Replacements in an antibody Fv modelled against a Bacillus MaoC/PaaZ protein

The target is a MaoC/PaaZ C-terminal domain-containing protein from Bacillus, possibly just one domain of it: MKFDQFSEGQMYVTKPAVLSREEILDFATKYDPQYFHIDEERAKKSHFGDIIAGGAHIISILWREWVHLTILGNDCIAGVGLDEVEFKRPVYPGDEIYAEVYVHKMTPLHDGKRGILHLKFIGKNQKETTIMSCIFKLMVQR

The starting Fv, numbered sequentially along each chain, is: VH: QVQLVQSGAEVRKPGASVKVSCKASGDDDYEYSDSWVRQAPGQGLEWMGSILPERDITAYAQKFQGRVTITADESTSTAYMELSSLRSEDTAIYYCARAIIMQIAFKSWGKGTLVTVSS VL: DIQMTQSPSTLSASIGDRVTITCRASEGIDDDLAWYQQKPGKAPKLLIYKASILASGAPSRFSGSGSGTDFTLTISSLQPDDFATYYCQQILEQHSTFGGGTKLEIK

Backbone model:
């Protein structure tokens, strides 16, 4: 879809993805080696009570499932920002996560050829409770 | 802001059980833990245990292991603490306290429930 | 469990004094420490968390410092409203523990 085909308040839902314990450990060992992501014995003693997924890992999975919907397809020119990232609930091994994606704001560029599409992601788990929210800002073809 | 409202004062005989409730209002859509902290007359604060209701994960202080049960009912936003085999030494004010899991410190406290254990 | 040793147990000071209260953990807890104020007949109130972050609504004369095992709560200029008992708490682990308390009395 091109920029002018969207309207503020439109909503899309991504396909659920399951995060395994192995997947959480593999990502965190490489990119986010904090003890509550990689050290099972220390994580068990923590307030989380177990290993939890890293924040960047969660963002990457939800973005992947948005891309899989092919709503923008070839009309997405580039990512230009990521705003207002907030984590509300840990994601544990075996959780299923998905996003409700809202067209939050649309900003036409002065060239008349492109616009900035602000997509609000509300990440949710299998209990339909919110795990995180953020705003992806995307340059989109008109 | 979350407010915690506790059940009223209780009087029990030694050997009995007591169950104290803590109802939350003003939910802020964050995962929380609820803890129970008691204070005997003239004494300090004593952590008894906690629950993460969304995961049903509990932890108990060793001193109370086997006598305390902490539960939660998410549909009514209410946590419970039950203490069994009561002794006179269990006479105390019992507080519930809530932390957002990412912040951990107890930002919200109930006003306390006096439990008196006497013959 | 991590033991918290708080000192002194009682402290007498005059209005306007700079007051310090200390807390020691039996093992390293990084900056995972909270301070609470409790007045007679009232529930505790959060003053400081993460060792040094002032809680919303707490007076700016309160400050916290320290990391690892040794922590300090400071009142820069003691006021009549600061007459209370103060508790530290380690917040590193789920099995949370409190210090024994410091009763602050005004001379």
């Amino acid at each position: 879809m091109k920029f002018d085909q969207f309207s503020e308040g439109q909503m899309y839902v991504t396909k659920p993805a399951v995060l395994s314990r192995e997947e959480i450990l593999d990502f965190a060992t490489k990119y986010d080696p904090q003890y509550f992501h990689i050290d099972e014995e220390r994580a068990k003693k923590s307030h989380f009570g177990d290993i939890i997924a890293g924040g960047a890992h969660i963002i990457s999975i939800l973005w992947r499932e948005w891309v899989h919907l092919t709503i923008l397809g070839n009309d997405c020119i580039a990512g230009v920002g990521l705003d207002e990232v907030e984590f509300k609930r840990p994601v544990y091994p075996g959780d299923e996560i998905y996003a409700e994606v809202y067209v939050h704001k649309m900003t036409p560029l002065h060239d008349g050829k492109r616009g900035i599409l602000h997509l609000k992601f509300i990440g949710k788990n299998q209990k339909e409770t919110t795990i995180m929210s953020c705003i992806f800002k995307l340059m989109v073809q008109r | 802001q979350v407010q915690l409202v506790q059940s009223g004062a209780e009087v029990r005989k030694p050997g009995a059980s007591v169950k104290v409730s803590c109802k939350a209002s003003g939910d802020d859509d964050y995962e929380y833990s609820d803890s129970w902290v008691r204070q005997a007359p003239g004494q300090g604060l004593e952590w008894m245990g906690s629950i993460l209701p969304e995961r049903d994960i509990t932890a108990y202080a060793q001193k109370f292991q086997g006598r305390v049960t902490i539960t939660a009912d998410e549909s009514t936003s209410t946590a419970y603490m039950e203490l069994s085999s009561l002794r006179s030494e269990d006479t105390a004010i019992y507080y519930c306290a809530r932390a957002i899991i990412m912040q951990i410190a107890f930002k919200s406290w109930g006003k306390g429930t006096l439990v008196t254990v006497s013959s | 469990d991590i033991q918290m040793t708080q000192s002194p147990s009682t402290l007498s000071a005059s209005i306007g004094d700079r007051v310090t209260i200390t807390c020691r953990a039996s093992e390293g807890i990084d900056d995972d420490l909270a301070w609470y104020q409790q007045k007679p007949g009232k529930a505790p109130k959060l003053l400081i968390y993460k060792a040094s972050i002032l809680a919303s609504g707490a007076p700016s004369r309160f400050s916290g410092s320290g990391s690892g095992t040794d922590f300090t709560l400071t009142i820069s200029s003691l006021q009549p409203d600061d007459f209370a008992t103060y508790y530290c708490q380690q917040i590193l682990e789920q099995h949370s523990t409190f210090g024994g308390g410091t009763k602050l009395e005004i001379k």

All structures and outcomes here are computed predictions, not measurements.

Relative to the starting design, our first baseline, heavy Y30D/heavy I104L/light Q94E is predicted to bind worse. Heavy Y30 hydrogen-bonds to target E86 and packs against E86 and K88; aspartate forms a salt bridge with K88 but lets go of E86. Light E94 rests against target H47 and lacks the glutamine's main-chain hydrogen bond to K45, while heavy L104 keeps the H47 contact. Either loss could matter, but this mutant cannot separate them.

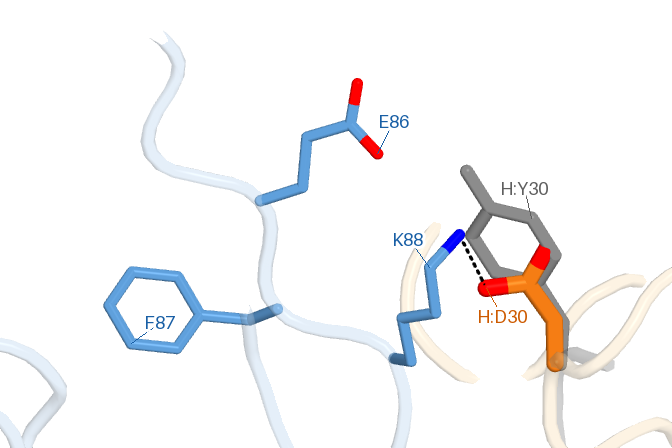
Heavy Y30D beside target E86, F87 and K88, with the old side chain in gray, the new one in orange and the target in blue. These views use one predicted model apiece and draw its polar contacts as dashes; a bond that most other predictions lack is treated as absent in the text.

It would seem that heavy R55I/heavy I104P/light E93D leaves predicted affinity far lower. Heavy R55, in CDR-H2, lies against target Y92 and pairs with D95; isoleucine touches G49 and Y92 but has no charge to offer. The other replacements keep their H47 contacts, although proline may constrain CDR-H3. Heavy D29 also loses its salt bridge to target R89, so the cost may be spread around.

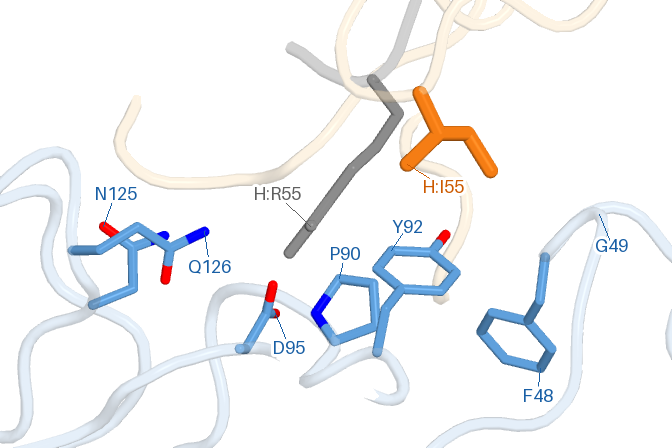
Heavy R55I with target G49, Y92 and D95.

For heavy D29Y, the predicted binding outlook is negative. This CDR-H1 aspartate forms a salt bridge with target R89, whereas tyrosine makes only a backbone hydrogen bond there. The missing charge pair is the likely explanation.

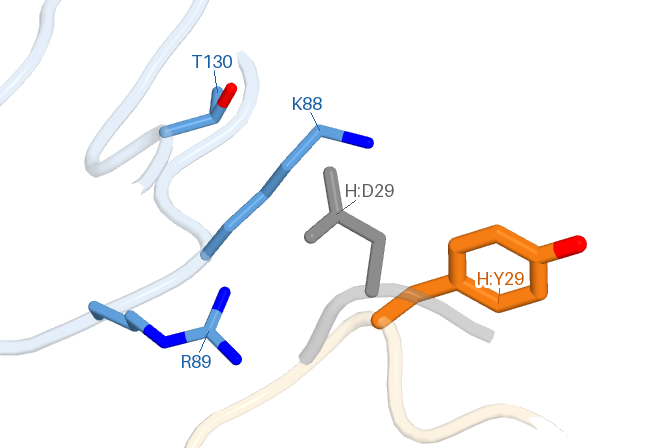
Heavy D29Y with target K88, R89 and T130.

Mutant heavy D29P/E31L/I101F behaves in the model as a severely compromised binder. Proline gives up the salt bridge to target R89. Heavy E31 bonds main chain to main chain with target K88 and packs on R89 and P90, of which leucine retains only P90. Heavy F101 keeps target F48 but loses P90. Stripping two acids from beside a basic loop is a plausible cause, though no replacement is isolated.

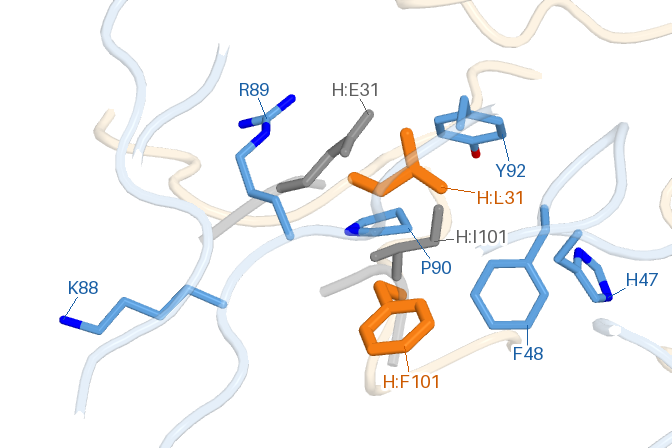
Heavy E31L and I101F with target F48, K88, R89 and P90.

Relative to the baseline, heavy L52Y is predicted to bind better. The CDR-H2 leucine only grazes target H47, F48 and Y92, while the longer, polar tyrosine reaches Y92 with a hydrogen bond. Around it, heavy E54 moves its salt bridge from target R89 to K127, heavy E31 takes up R89, and heavy I104 gains F48. The new bond and this resettling may both contribute. This mutant becomes the baseline.

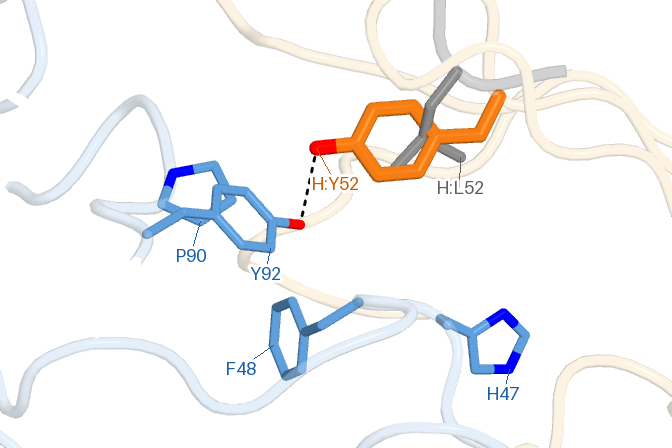
Heavy L52Y with target H47, F48, P90 and Y92.

Heavy I101L appears to leave predicted affinity where it was. Both isomers pack from CDR-H3 against target F48 and P90, and leucine also touches H47. This nonpolar patch seems indifferent to where the side chain branches. The baseline keeps isoleucine.

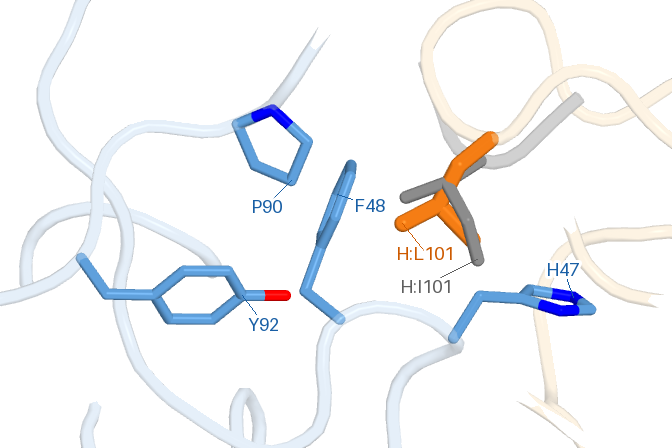
Heavy I101L with target H47, F48 and P90.

For heavy D29Y, now on the heavy Y52 background, the computed binding outlook is negative. Aspartate holds target R89 through a salt bridge and a backbone hydrogen bond; tyrosine merely brushes K88 and R89. In both backgrounds, a larger side chain seems a poor substitute for the charge.

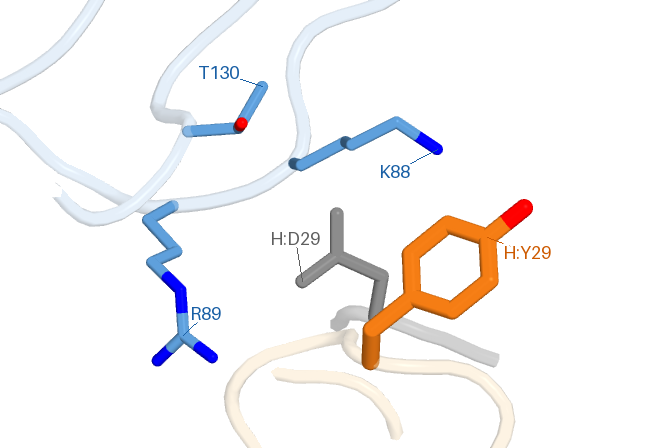
Heavy D29Y with target K88 and R89.

Mutant heavy I101Y/light L92F/light E93I comes out as a weaker predicted binder. Heavy Y101 extends its packing to target F87, K88 and R89, but the hydrogen bond from heavy Y52 to target Y92 disappears. In CDR-L3, light F92 contacts target K45 instead of Y35, and light I93 loses the backbone hydrogen bond to H47. Broader packing apparently fails to compensate, though the responsibility cannot be divided.

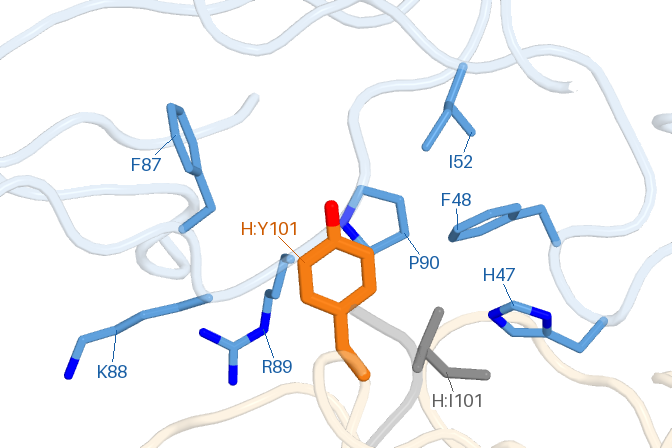
Heavy I101Y with target F48, F87, K88, R89 and P90.

Compared with the baseline, light E93D is expected to bind better. Both acids make the same backbone hydrogen bond to target H47, so their own contacts do not explain the gain. Neighbouring light Q94 acquires a hydrogen bond to the backbone of target K44, while heavy I104 leaves F48 and light L92 leaves Y35. Perhaps the shorter side chain lets CDR-L3 settle differently. This replacement is carried forward, even though it was part of an earlier unfavorable combination.

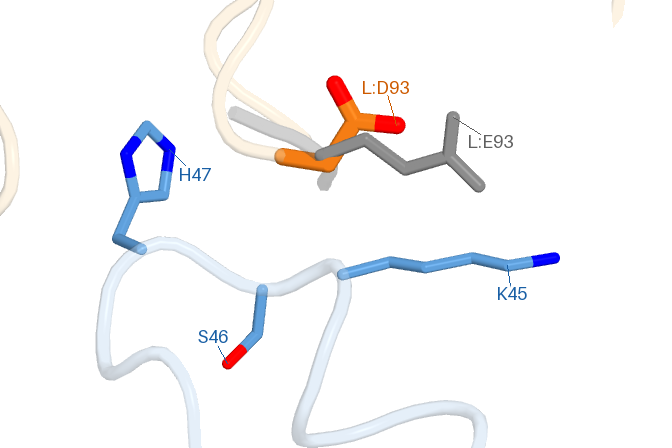
Light E93D with target K45, S46 and H47.

It would seem that light Q94E lowers the modelled affinity. Glutamine hydrogen-bonds to the backbones of target K44 and S46 and packs against K45 and S46; glutamate keeps only the main-chain bond to K45. An amide can donate hydrogen bonds to backbone carbonyls and a carboxylate cannot, which probably matters more here than the nearby lysines.

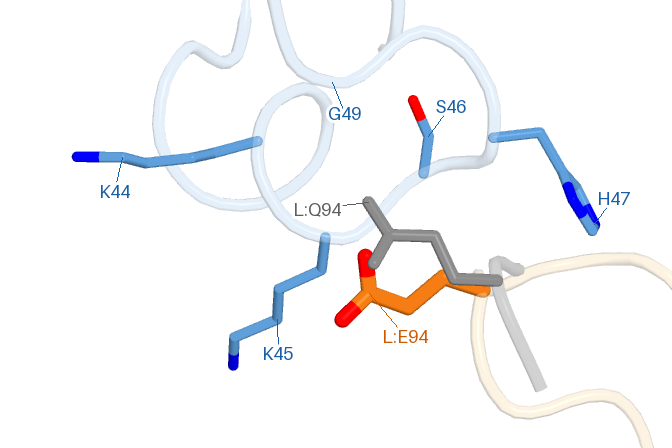
Light Q94E with target K44, K45 and S46.

For heavy I104L, the expected effect on binding is neutral. Leucine packs against target H47 just as isoleucine does, and a salt bridge between heavy R55 and target D50 drops out with no evident cost. Isoleucine stays. In hindsight, this replacement is an unlikely culprit in the first mutant.

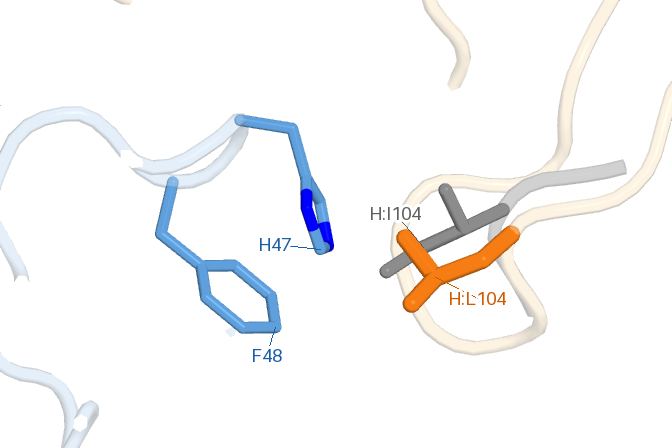
Heavy I104L with target H47 and F48.

Mutant light L92Y is modelled as a binder about equivalent to the baseline. Leucine hardly reaches target Y35 and H47, whereas tyrosine packs on Y35 and R42 and hydrogen-bonds to R42. Light D32 gains a hydrogen bond to target Y35, and heavy I101 a backbone one to H47. However, light D30 loses its salt bridge to R42, and light D93 its bond to H47. Gains and losses may cancel, and the baseline stands.

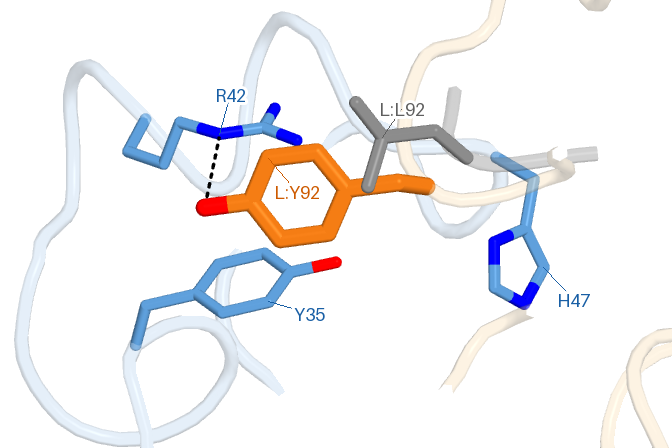
Light L92Y with target Y35, R42 and H47.

Relative to the baseline, heavy D29K is predicted to bind worse. The aspartate here pairs with target K88 and R89 and hydrogen-bonds to T130. Lysine retains only the backbone bond to R89 and brings a positive charge close to K88. As with tyrosine, losing the acid seems costly, now with repulsion added.

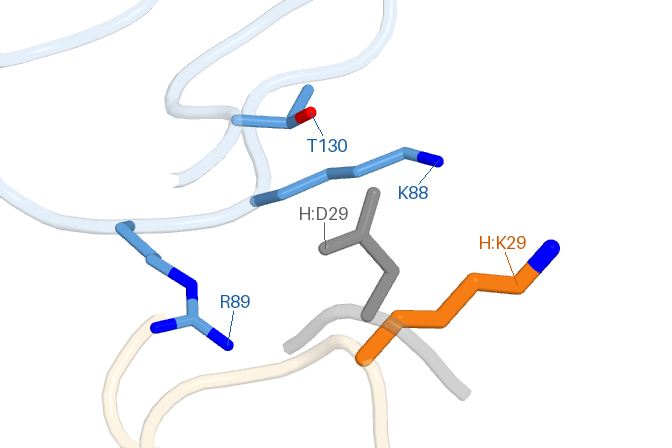
Heavy D29K with target K88, R89 and T130.

Heavy A99L/light I91N/light L92Y appears to raise predicted affinity. Heavy A99 has no consistent target contact, but leucine reaches from CDR-H3 to H47, while heavy I104 moves from H47 to F48. Light N91 loses the isoleucine's backbone bond to H47, and light S96 bonds to that histidine instead. Light Y92 again engages target Y35 and R42. Since light L92Y alone is neutral, the gain presumably needs at least one of the other replacements, though we cannot say which. All three enter the baseline.

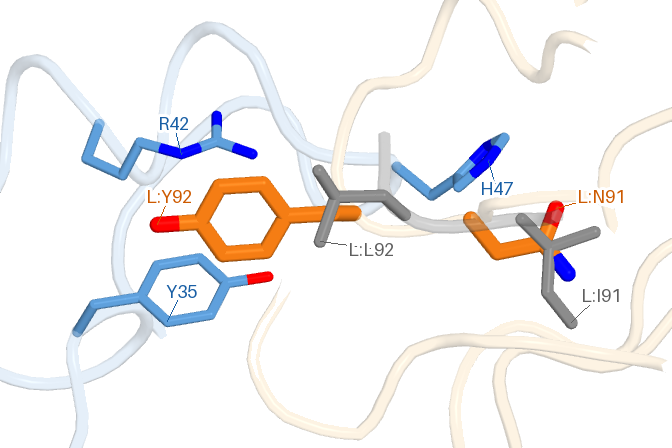
Light L92Y and I91N with target Y35, R42 and H47.

For light D30T, the predicted binding outlook is neutral. This CDR-L1 aspartate only skims target Y35; threonine packs against it, and light D93 picks up a salt bridge to target R42. These contacts bring no clear advantage, so aspartate remains.

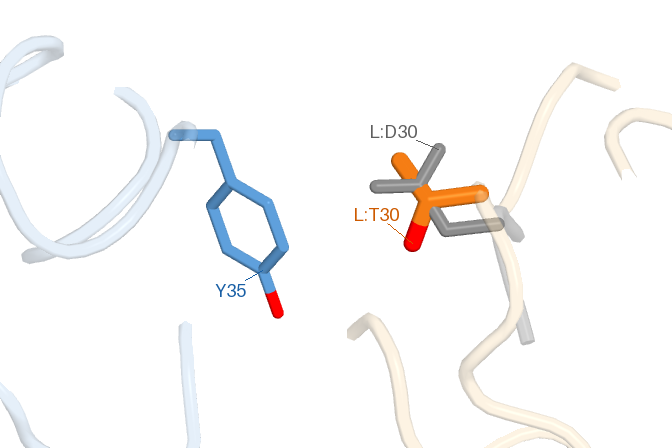
Light D30T with target Y35.

The best design therefore carries heavy L52Y/A99L and light I91N/L92Y/E93D. It is predicted to bind far better than the start, with a confidently modelled interface: VH: QVQLVQSGAEVRKPGASVKVSCKASGDDDYEYSDSWVRQAPGQGLEWMGSIYPERDITAYAQKFQGRVTITADESTSTAYMELSSLRSEDTAIYYCARLIIMQIAFKSWGKGTLVTVSS VL: DIQMTQSPSTLSASIGDRVTITCRASEGIDDDLAWYQQKPGKAPKLLIYKASILASGAPSRFSGSGSGTDFTLTISSLQPDDFATYYCQQNYDQHSTFGGGTKLEIK

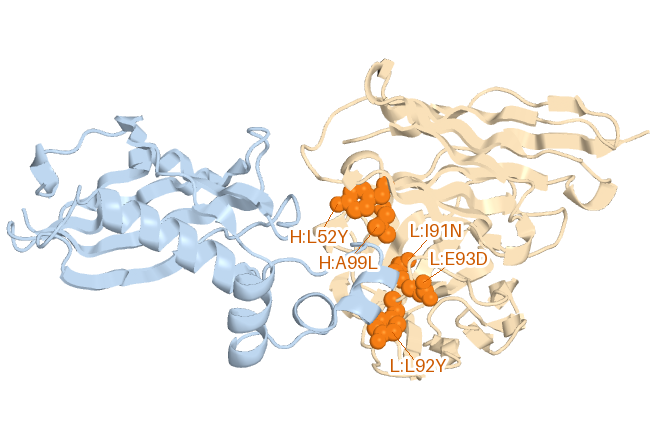
The whole final complex, with the target in pale blue, the Fv in pale orange and side chains that differ from the start as orange spheres.

The predictions favor acidic side chains facing the target's basic loops. The clearest case is an aspartate at heavy 29 against R89, with heavy E31 joining it and heavy E54 pairing with K127. Tyrosine suits heavy 52, where it hydrogen-bonds to target Y92. Heavy Y30, against target E86 and K88, and heavy R55, against Y92, look worth keeping, although they are replaced only in combinations.

Around target H47, F48 and P90, the models favor nonpolar CDR-H3 side chains: heavy L99, M102, and isoleucine or leucine at 101 and 104. On the light chain they prefer the shorter acid at 93 and a glutamine at 94 facing the target backbone from K44 to S46. Light Y92 covers target Y35 and R42, but belongs to a predicted gain only alongside heavy L99 and light N91.

The things to avoid are removing or reversing the charge at heavy 29 and putting an acid at light 94. Aromatics at heavy 101 and proline at heavy 104 deserve caution, since they appear only in unfavorable combinations. Added contacts alone are a poor guide to predicted binding, particularly when they displace existing hydrogen bonds or salt bridges.